Nanobody variants against a betaproteobacterial stress responsive protein

The target is a stress responsive protein from Betaproteobacteria: MIKHIVFFKFLDHAEGADKAANLAKAKQMLDACVDLVPGMTLMEIALAQPGFDCTYDLVVNSAFENAAALDAYQNHPVHVAAKQFLGKVKQERQCMDYTA

The starting binder is a nanobody, numbered sequentially along its chain: EVQLLESGGGEVQPGGSLRLSCAASGFTVSDSIMSWYRQAPGKQREWVSTIFIDGTTTYAESVKGRFTISRDNAKNTLYLQMSSLRAEDTAVYYCAKVAWTPLDDPNLWRVENYWGQGTLVTVKP

Structure prediction before any mutation:
């Protein structure tokens, strides 16, 4: 099983909108990635919550049966649309893939 | 309560056309990312098409150029216009809305689709 974990920090303003609006749109686009490909076993998108120690604004916590499933997800048109939007609104992206 | 009701399925000859409808209640279709999926007998459910909130559309390569996803915001309804139908398009078609429920179970941090009951499309050999 491959874990795919991605953290984003967003710009304060981008695409004609503030950070909160862009986070909401990004979460909606990323939530649409659930069930897109065979072998996706987890797809969870969370926003930073007040009162928690959060240095990033959004996390993708996902899991895949194998590398082929992860690759199919990463190239999927719904995910590509989300990635294009994220590229316009993100300040920073960090990623860690590992076997579990 | 969120409800999705697919209709418009039926039997059609190869090369024919159908329009599927998904009547939505409990939420506004134009405020959600909406998708169509299909499941052929003995196969896994596969993604067909998505319409984003801004109206941008995406399609599976196997249906691109033949299927069109759309919505009617006044009727709160999602559509799939299918043309040039082929035998391999035979499946139960589902509309889907993403849902998130954070409070009742540790697993509610996960995103799930709400599905309709589906509508059967049969393309004759």
């Amino acid at each position: 099983m491959i874990k795919h974990i991605v953290f984003f920090k967003f710009l304060d303003h981008a695409e004609g909108a503030d950070k909160a609006a862009n986070l909401a749109k990004a979460k909606q686009m990323l939530d649409a990635c659930v069930d897109l490909v065979p072998g996706m076993t987890l797809m969870e998108i969370a926003l930073a919550q007040p009162g928690f120690d959060c240095t990033y604004d959004l996390v993708v916590n996902s899991a895949f049966e194998n590398a082929a499933a992860l690759d199919a997800y990463q190239n999927h048109p719904v995910h590509v649309a989300a990635k294009q939007f994220l590229g316009k609104v993100k300040q920073e992206r960090q990623c860690m893939d590992y076997t579990a | 309560e969120v409800q999705l009701l697919e209709s418009g399925g039926g039997e059609v000859q190869p090369g024919g056309s159908l329009r599927l409808s998904c009547a939505a209640s409990g939420f506004t279709v134009s405020d959600s990312i909406m998708s169509w999926y299909r499941q052929a007998p003995g196969k896994q459910r596969e993604w067909v098409s998505t319409i984003f909130i801004d109206g941008t559309t995406t399609y599976a390569e196997s249906v691109k150029g033949r299927f069109t996803i759309s919505r009617d915001n006044a009727k709160n309804t999602l559509y799939l216009q299918m043309s040039s139908l082929r035998a391999e398009d035979t499946a139960v078609y589902y509309c889907a809305k993403v849902a998130w429920t954070p409070l009742d179970d540790p697993n509610l941090w996960r995103v799930e689709n709400y599905w309709g009951q589906g509508t059967l499309v049969t393309v004759k050999p």

All structures and outcomes here come from computational predictions, not measurements.

Q: How does the binder fare with leucine in place of Phe52, in CDR2?

A: It ranks worse than the starting design, which is the initial baseline. Phe52 lies against the target's Met29, Val78 and Ala81, a hydrophobic patch that the smaller leucine may cover less well. The variant has no reliable pose to confirm this.

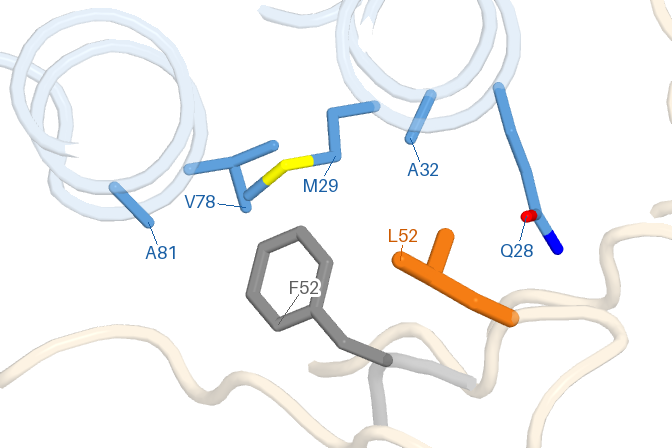
Leucine in place of Phe52, with the old side chain gray, the new one orange and target residues, including Met29, Val78 and Ala81, blue. The close-ups each come from a single predicted structure, whose polar contacts are dashed; the text counts only contacts that most of the models share.

Q: What about threonine in place of Ile33, in CDR1, together with tryptophan in place of Thr50, in CDR2?

A: The pair scores below the baseline. Ile33 meets the target's Gln28, Met29 and Ala32, while Thr50 meets its Val78. Lost hydrophobic surface or added bulk could be responsible, but the pose is uncertain and neither substitution is isolated.

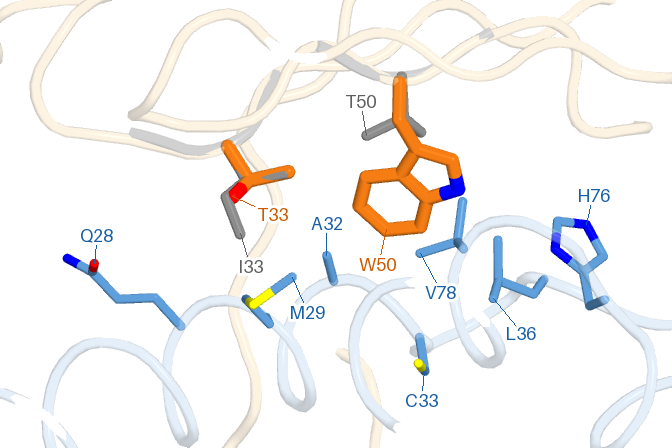
Threonine in place of Ile33 and tryptophan in place of Thr50, overlaid on the earlier pose near target Met29, Ala32 and Val78.

Q: In CDR3, what comes of tyrosine in place of Val98 plus leucine in place of Arg110?

A: This variant comes out behind. In the baseline, Val98 touches the target's Asp31 and Ala32, and Arg110 its Leu42. The new complex cannot be modelled with confidence, so the roles of the added ring and the removed charge stay unresolved.

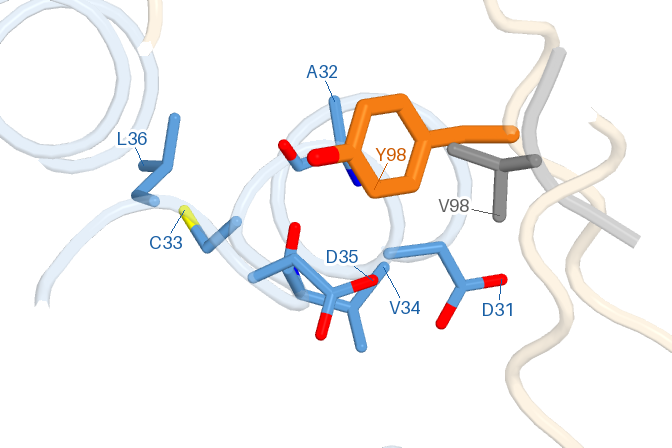
Tyrosine in place of Val98, overlaid on the earlier pose near target Asp31, Ala32 and Val34.

Q: And phenylalanine in place of Val98, alone?

A: It ranks worse. No dependable pose emerges, but with both aromatic variants falling behind, the space beside the target's Asp31 and Ala32 may be too tight for a ring.

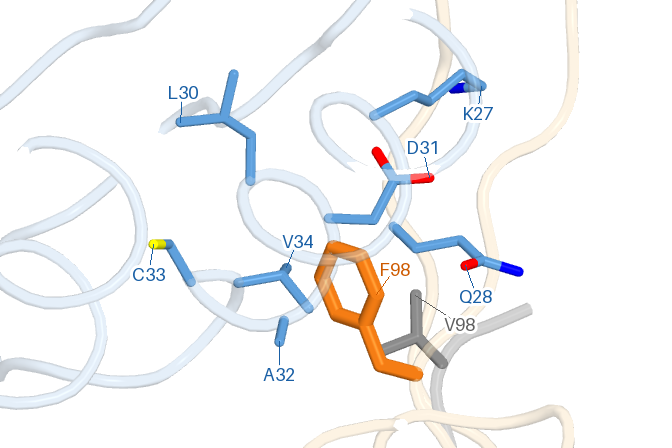
Phenylalanine in place of Val98, overlaid on the earlier pose near target Asp31 and Ala32.

Q: What does leucine in place of Tyr59 do in CDR2?

A: It scores below the baseline. Tyr59 only grazes the target's Pro77, and the variant's placement is unclear, so the contacts do not explain the result.

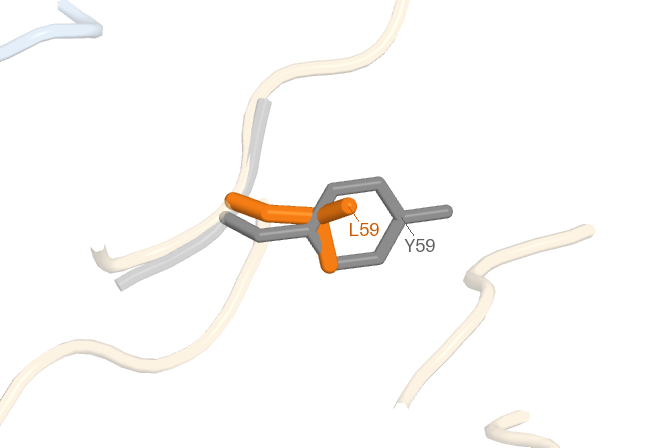
Leucine in place of Tyr59, with no target residue near enough to draw.

Q: How does tryptophan in place of the binder's Ile33 compare?

A: It comes out behind in the prediction. Isoleucine sits against the target helix bearing Gln28, Met29 and Ala32. A bulky indole might crowd that helix, though there is no trustworthy pose to show it.

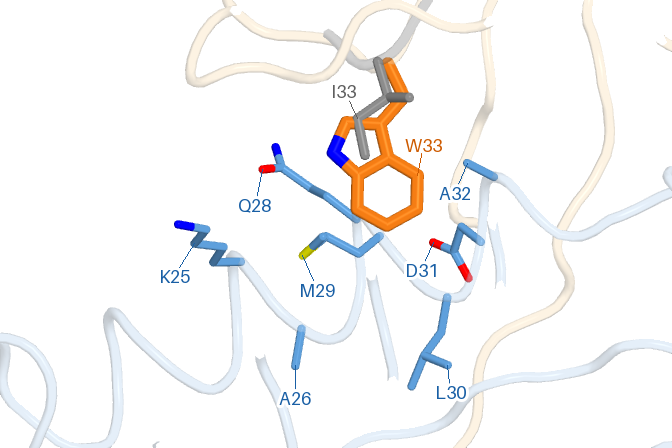
Tryptophan in place of Ile33, overlaid on the earlier pose near target Gln28, Met29 and Ala32.

Q: What happens with aspartate in place of the binder's Phe52?

A: The variant ranks worse. Its pose is uncertain, but a short, charged side chain is probably a poor partner for the target's nonpolar Met29, Val78 and Ala81.

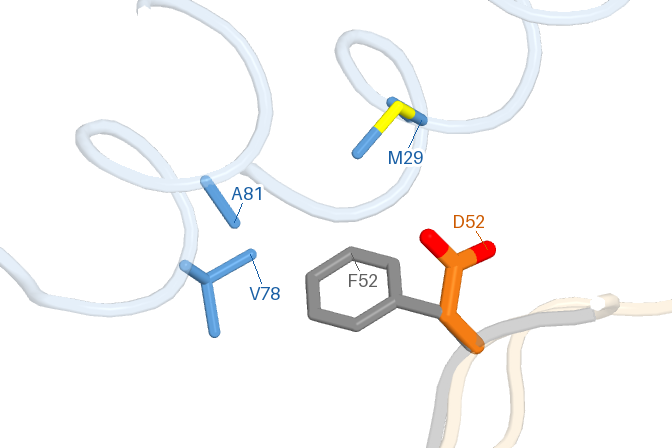
Aspartate in place of Phe52, overlaid on the earlier pose near target Met29, Val78 and Ala81.

Q: Where does leucine in place of the binder's Ile33 rank?

A: It scores below the baseline and yields no reliable pose. Leucine matches isoleucine in size and hydrophobicity, which suggests that branching matters against the target's Gln28, Met29 and Ala32.

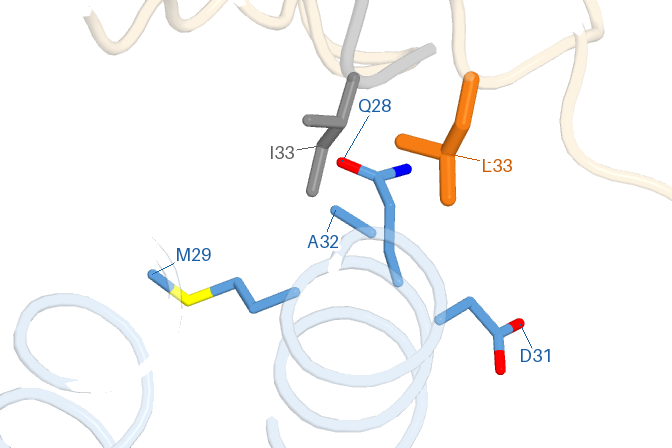
Leucine in place of Ile33, near target Gln28, Met29 and Ala32.

Q: What about asparagine in place of Asp105, in CDR3?

A: It ranks worse. The substitution removes a charge, but Asp105 has no consistent target contact and the variant cannot be placed confidently, leaving the cause unclear.

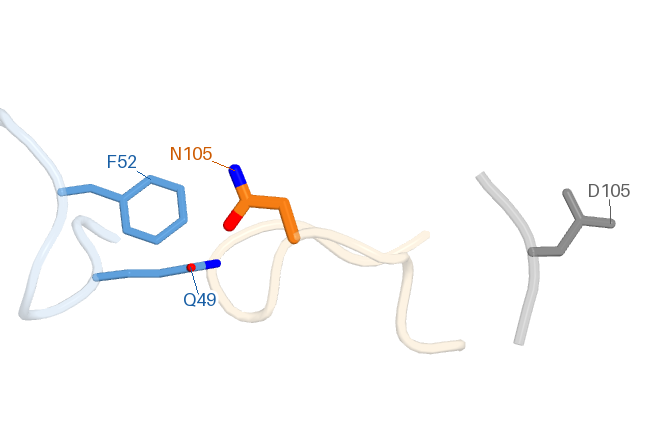
Asparagine in place of Asp105, overlaid on the earlier pose near the target's Gln49 and Phe52.

Q: What comes of serine in place of both Trp100 and Asp105, in CDR3?

A: This variant ranks far better, and both serines enter the baseline. Trp100 only brushes the target's Lys27, whereas Ser100 hydrogen-bonds to it, a natural pairing of hydroxyl and amino group. Ser105 lightly touches the target's Gln49. Elsewhere, binder Tyr37 gains packing with target Asp35 and a hydrogen bond to its backbone, and binder Val98 reaches target Val34. The loop may settle better with smaller side chains, but neither serine can take the credit alone.

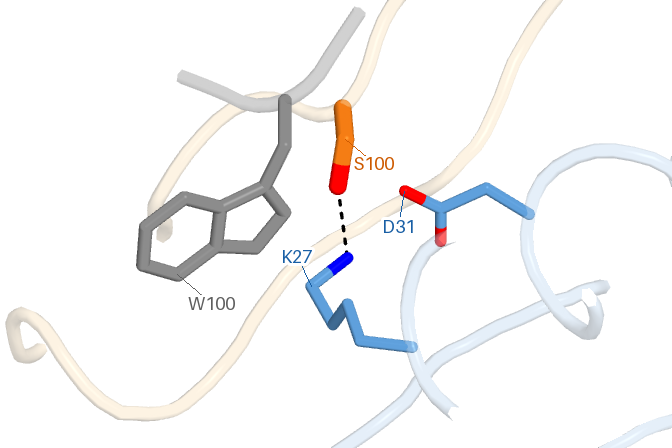
Serine in place of Trp100, near target Lys27 and Asp31.

Q: How does methionine in place of Val111 fare in CDR3?

A: It comes out behind the new baseline. Like valine, it packs against the target's Asp31, Val34, Met43 and Ile45 and pairs with the Met43 backbone. Binder Asn113 gains contacts with target Val34 and Asp35, but binder Tyr37 loses its hydrogen bonds to their backbones. The longer side chain may shift the neighbouring framework.

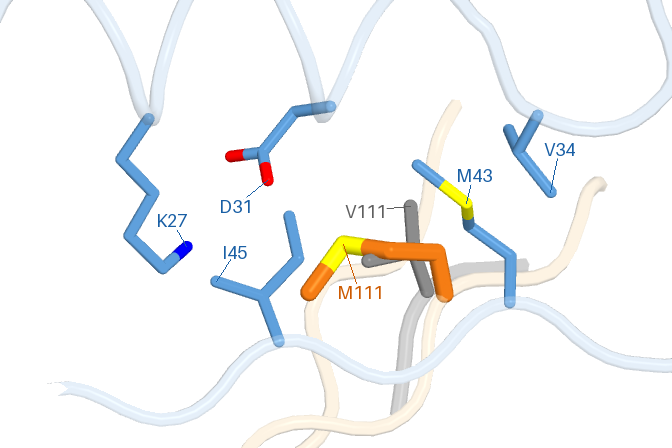
Methionine in place of Val111, near target Asp31, Val34, Met43 and Ile45.

Q: What does glutamine in place of Asn113 do in CDR3?

A: It scores far below the baseline. Asparagine hydrogen-bonds to the target's Asp35, while the longer glutamine bonds to the backbone of its Val34 instead. Binder Tyr37 loses its hold on both residues, and gains elsewhere, including a bond from binder Arg45 to the Asp35 backbone, evidently do not compensate. The amide's reach seems to matter at this target loop.

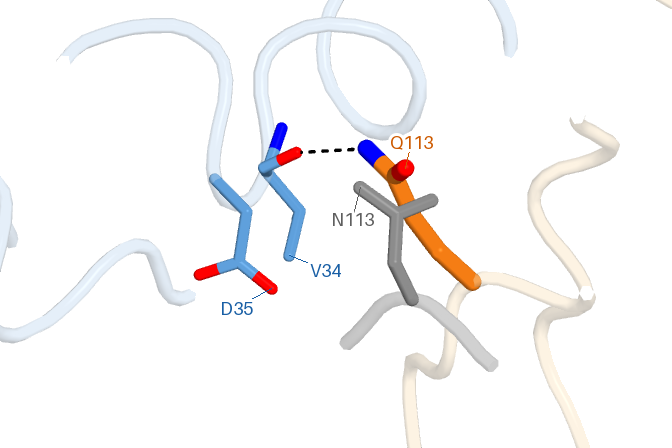
Glutamine in place of Asn113, near target Val34 and Asp35.

Q: And tyrosine in place of Asn107, also in CDR3?

A: It ranks worse. Tyrosine spreads across the target's Leu47, Ala48, Gln49 and Pro50 but lacks asparagine's backbone hydrogen bond with Leu47. Binder Tyr37 again loses its bonds. The extra packing, here and in CDR2, apparently does not repay those losses.

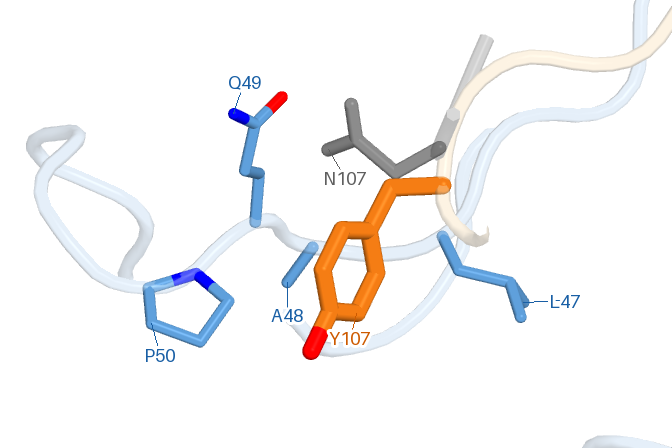
Tyrosine in place of Asn107, near target Leu47, Ala48, Gln49 and Pro50.

Q: How does tyrosine in place of Thr58 compare, in CDR2?

A: It comes out ahead and is carried forward. Threonine scarcely reaches the target's Val78, while tyrosine rests on both Val78 and Ala81, plausibly covering more of that nonpolar helix surface. Binder Phe52 gains contact with target Met29 and Val78, and binder Trp109 with target Ile45, although CDR3 residues Asn107 and Leu108 lose contacts.

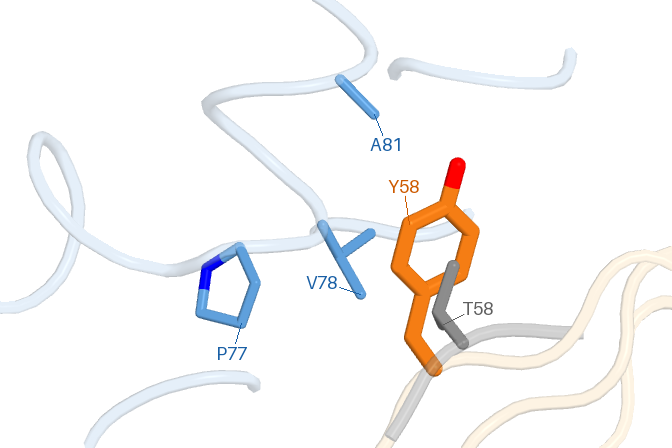
Tyrosine in place of Thr58, near target Pro77, Val78 and Ala81.

Q: What happens with leucine in place of Trp109, in CDR3?

A: The variant ranks far worse. Tryptophan spans the target's Lys27, Gln49 and the strand from Glu44 to Leu47, with a backbone hydrogen bond to Ile45. Leucine keeps only a faint contact with Glu44. The broad indole probably helps hold CDR3 along this strand.

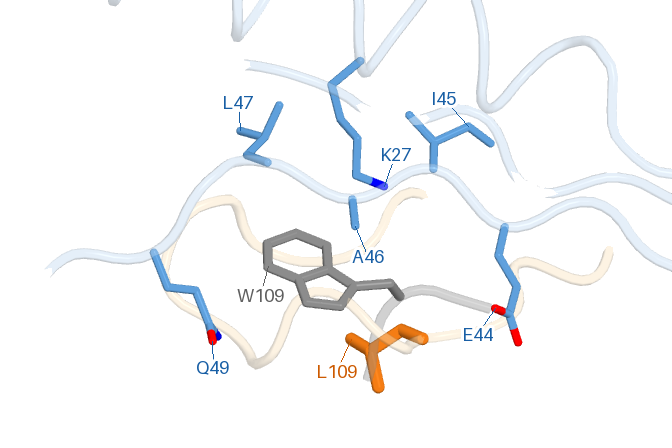
Leucine in place of Trp109, near target Lys27, Glu44, Ile45 and Leu47.

Q: Where does isoleucine in place of the binder's Phe52 rank?

A: It comes out far behind, with no dependable pose. In this baseline, Phe52 contacts the target's Met29, Ala32 and Val78. Taken with the leucine and aspartate results, this suggests that the patch favors a large, flat ring over hydrophobicity alone.

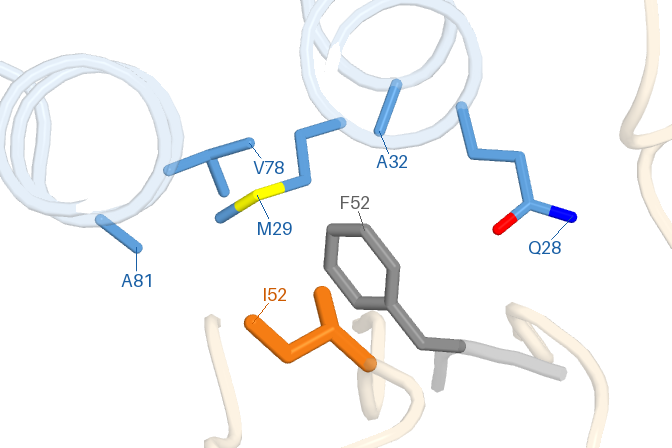
Isoleucine in place of Phe52, near target Met29, Ala32 and Val78.

Q: What does threonine in place of Leu108 do in CDR3?

A: It scores above the baseline and is kept. Leucine has no lasting target contact, whereas threonine rests against the target's Ala46. The backbones of binder Pro106 and Asn107 gain hydrogen bonds with target Gln49 and Leu47 respectively, though binder Trp109 gives up some packing. Threonine's preference for an extended backbone may help align the loop with the target strand.

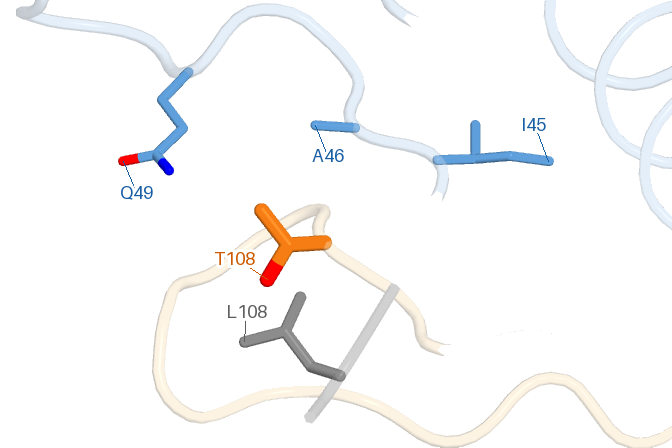
Threonine in place of Leu108, with the old binder overlaid on the new pose near target Ile45, Ala46 and Gln49.

The best design overall carries Tyr58, Ser100, Ser105 and Thr108, ranks far better than the start and has a confidently predicted interface: EVQLLESGGGEVQPGGSLRLSCAASGFTVSDSIMSWYRQAPGKQREWVSTIFIDGTTYYAESVKGRFTISRDNAKNTLYLQMSSLRAEDTAVYYCAKVASTPLDSPNTWRVENYWGQGTLVTVKP

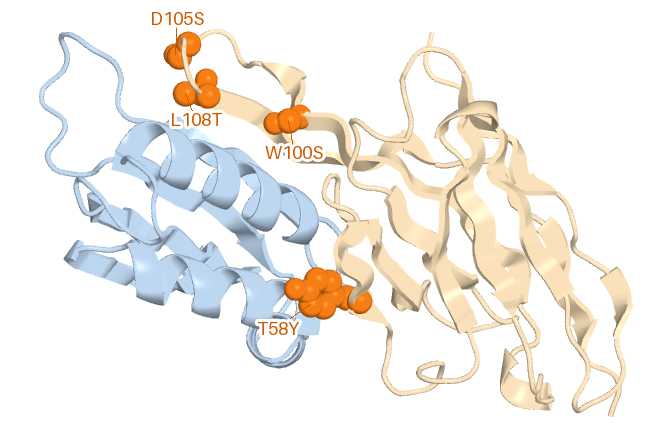
The whole final complex, with the target pale blue, the binder pale orange and side chains that differ from the start as orange spheres.

The predictions favor a binder that covers the target's helical patch of Gln28, Met29, Ala32, Val78 and Ala81 with isoleucine at 33 and aromatic rings at 52 and 58, alongside framework Trp47. Along the target strand from Leu42 to Leu47, they favor backbone pairing through binder Asn107, Trp109 and Val111, with threonine at 108 and a salt bridge from Arg110 to target Glu44. The target's Val34 and Asp35 loop is best served by hydrogen bonds from binder Tyr37 and Asn113, with a compact valine at 98. Serines at binder positions 100 and 105 are favored as a pair, with Ser100 bonding to target Lys27.

In the binder, the predictions argue against giving up the rings at 52, 59 or 109, reshaping Ile33, adding rings at 98 or 107, and lengthening the side chains at 111 or 113.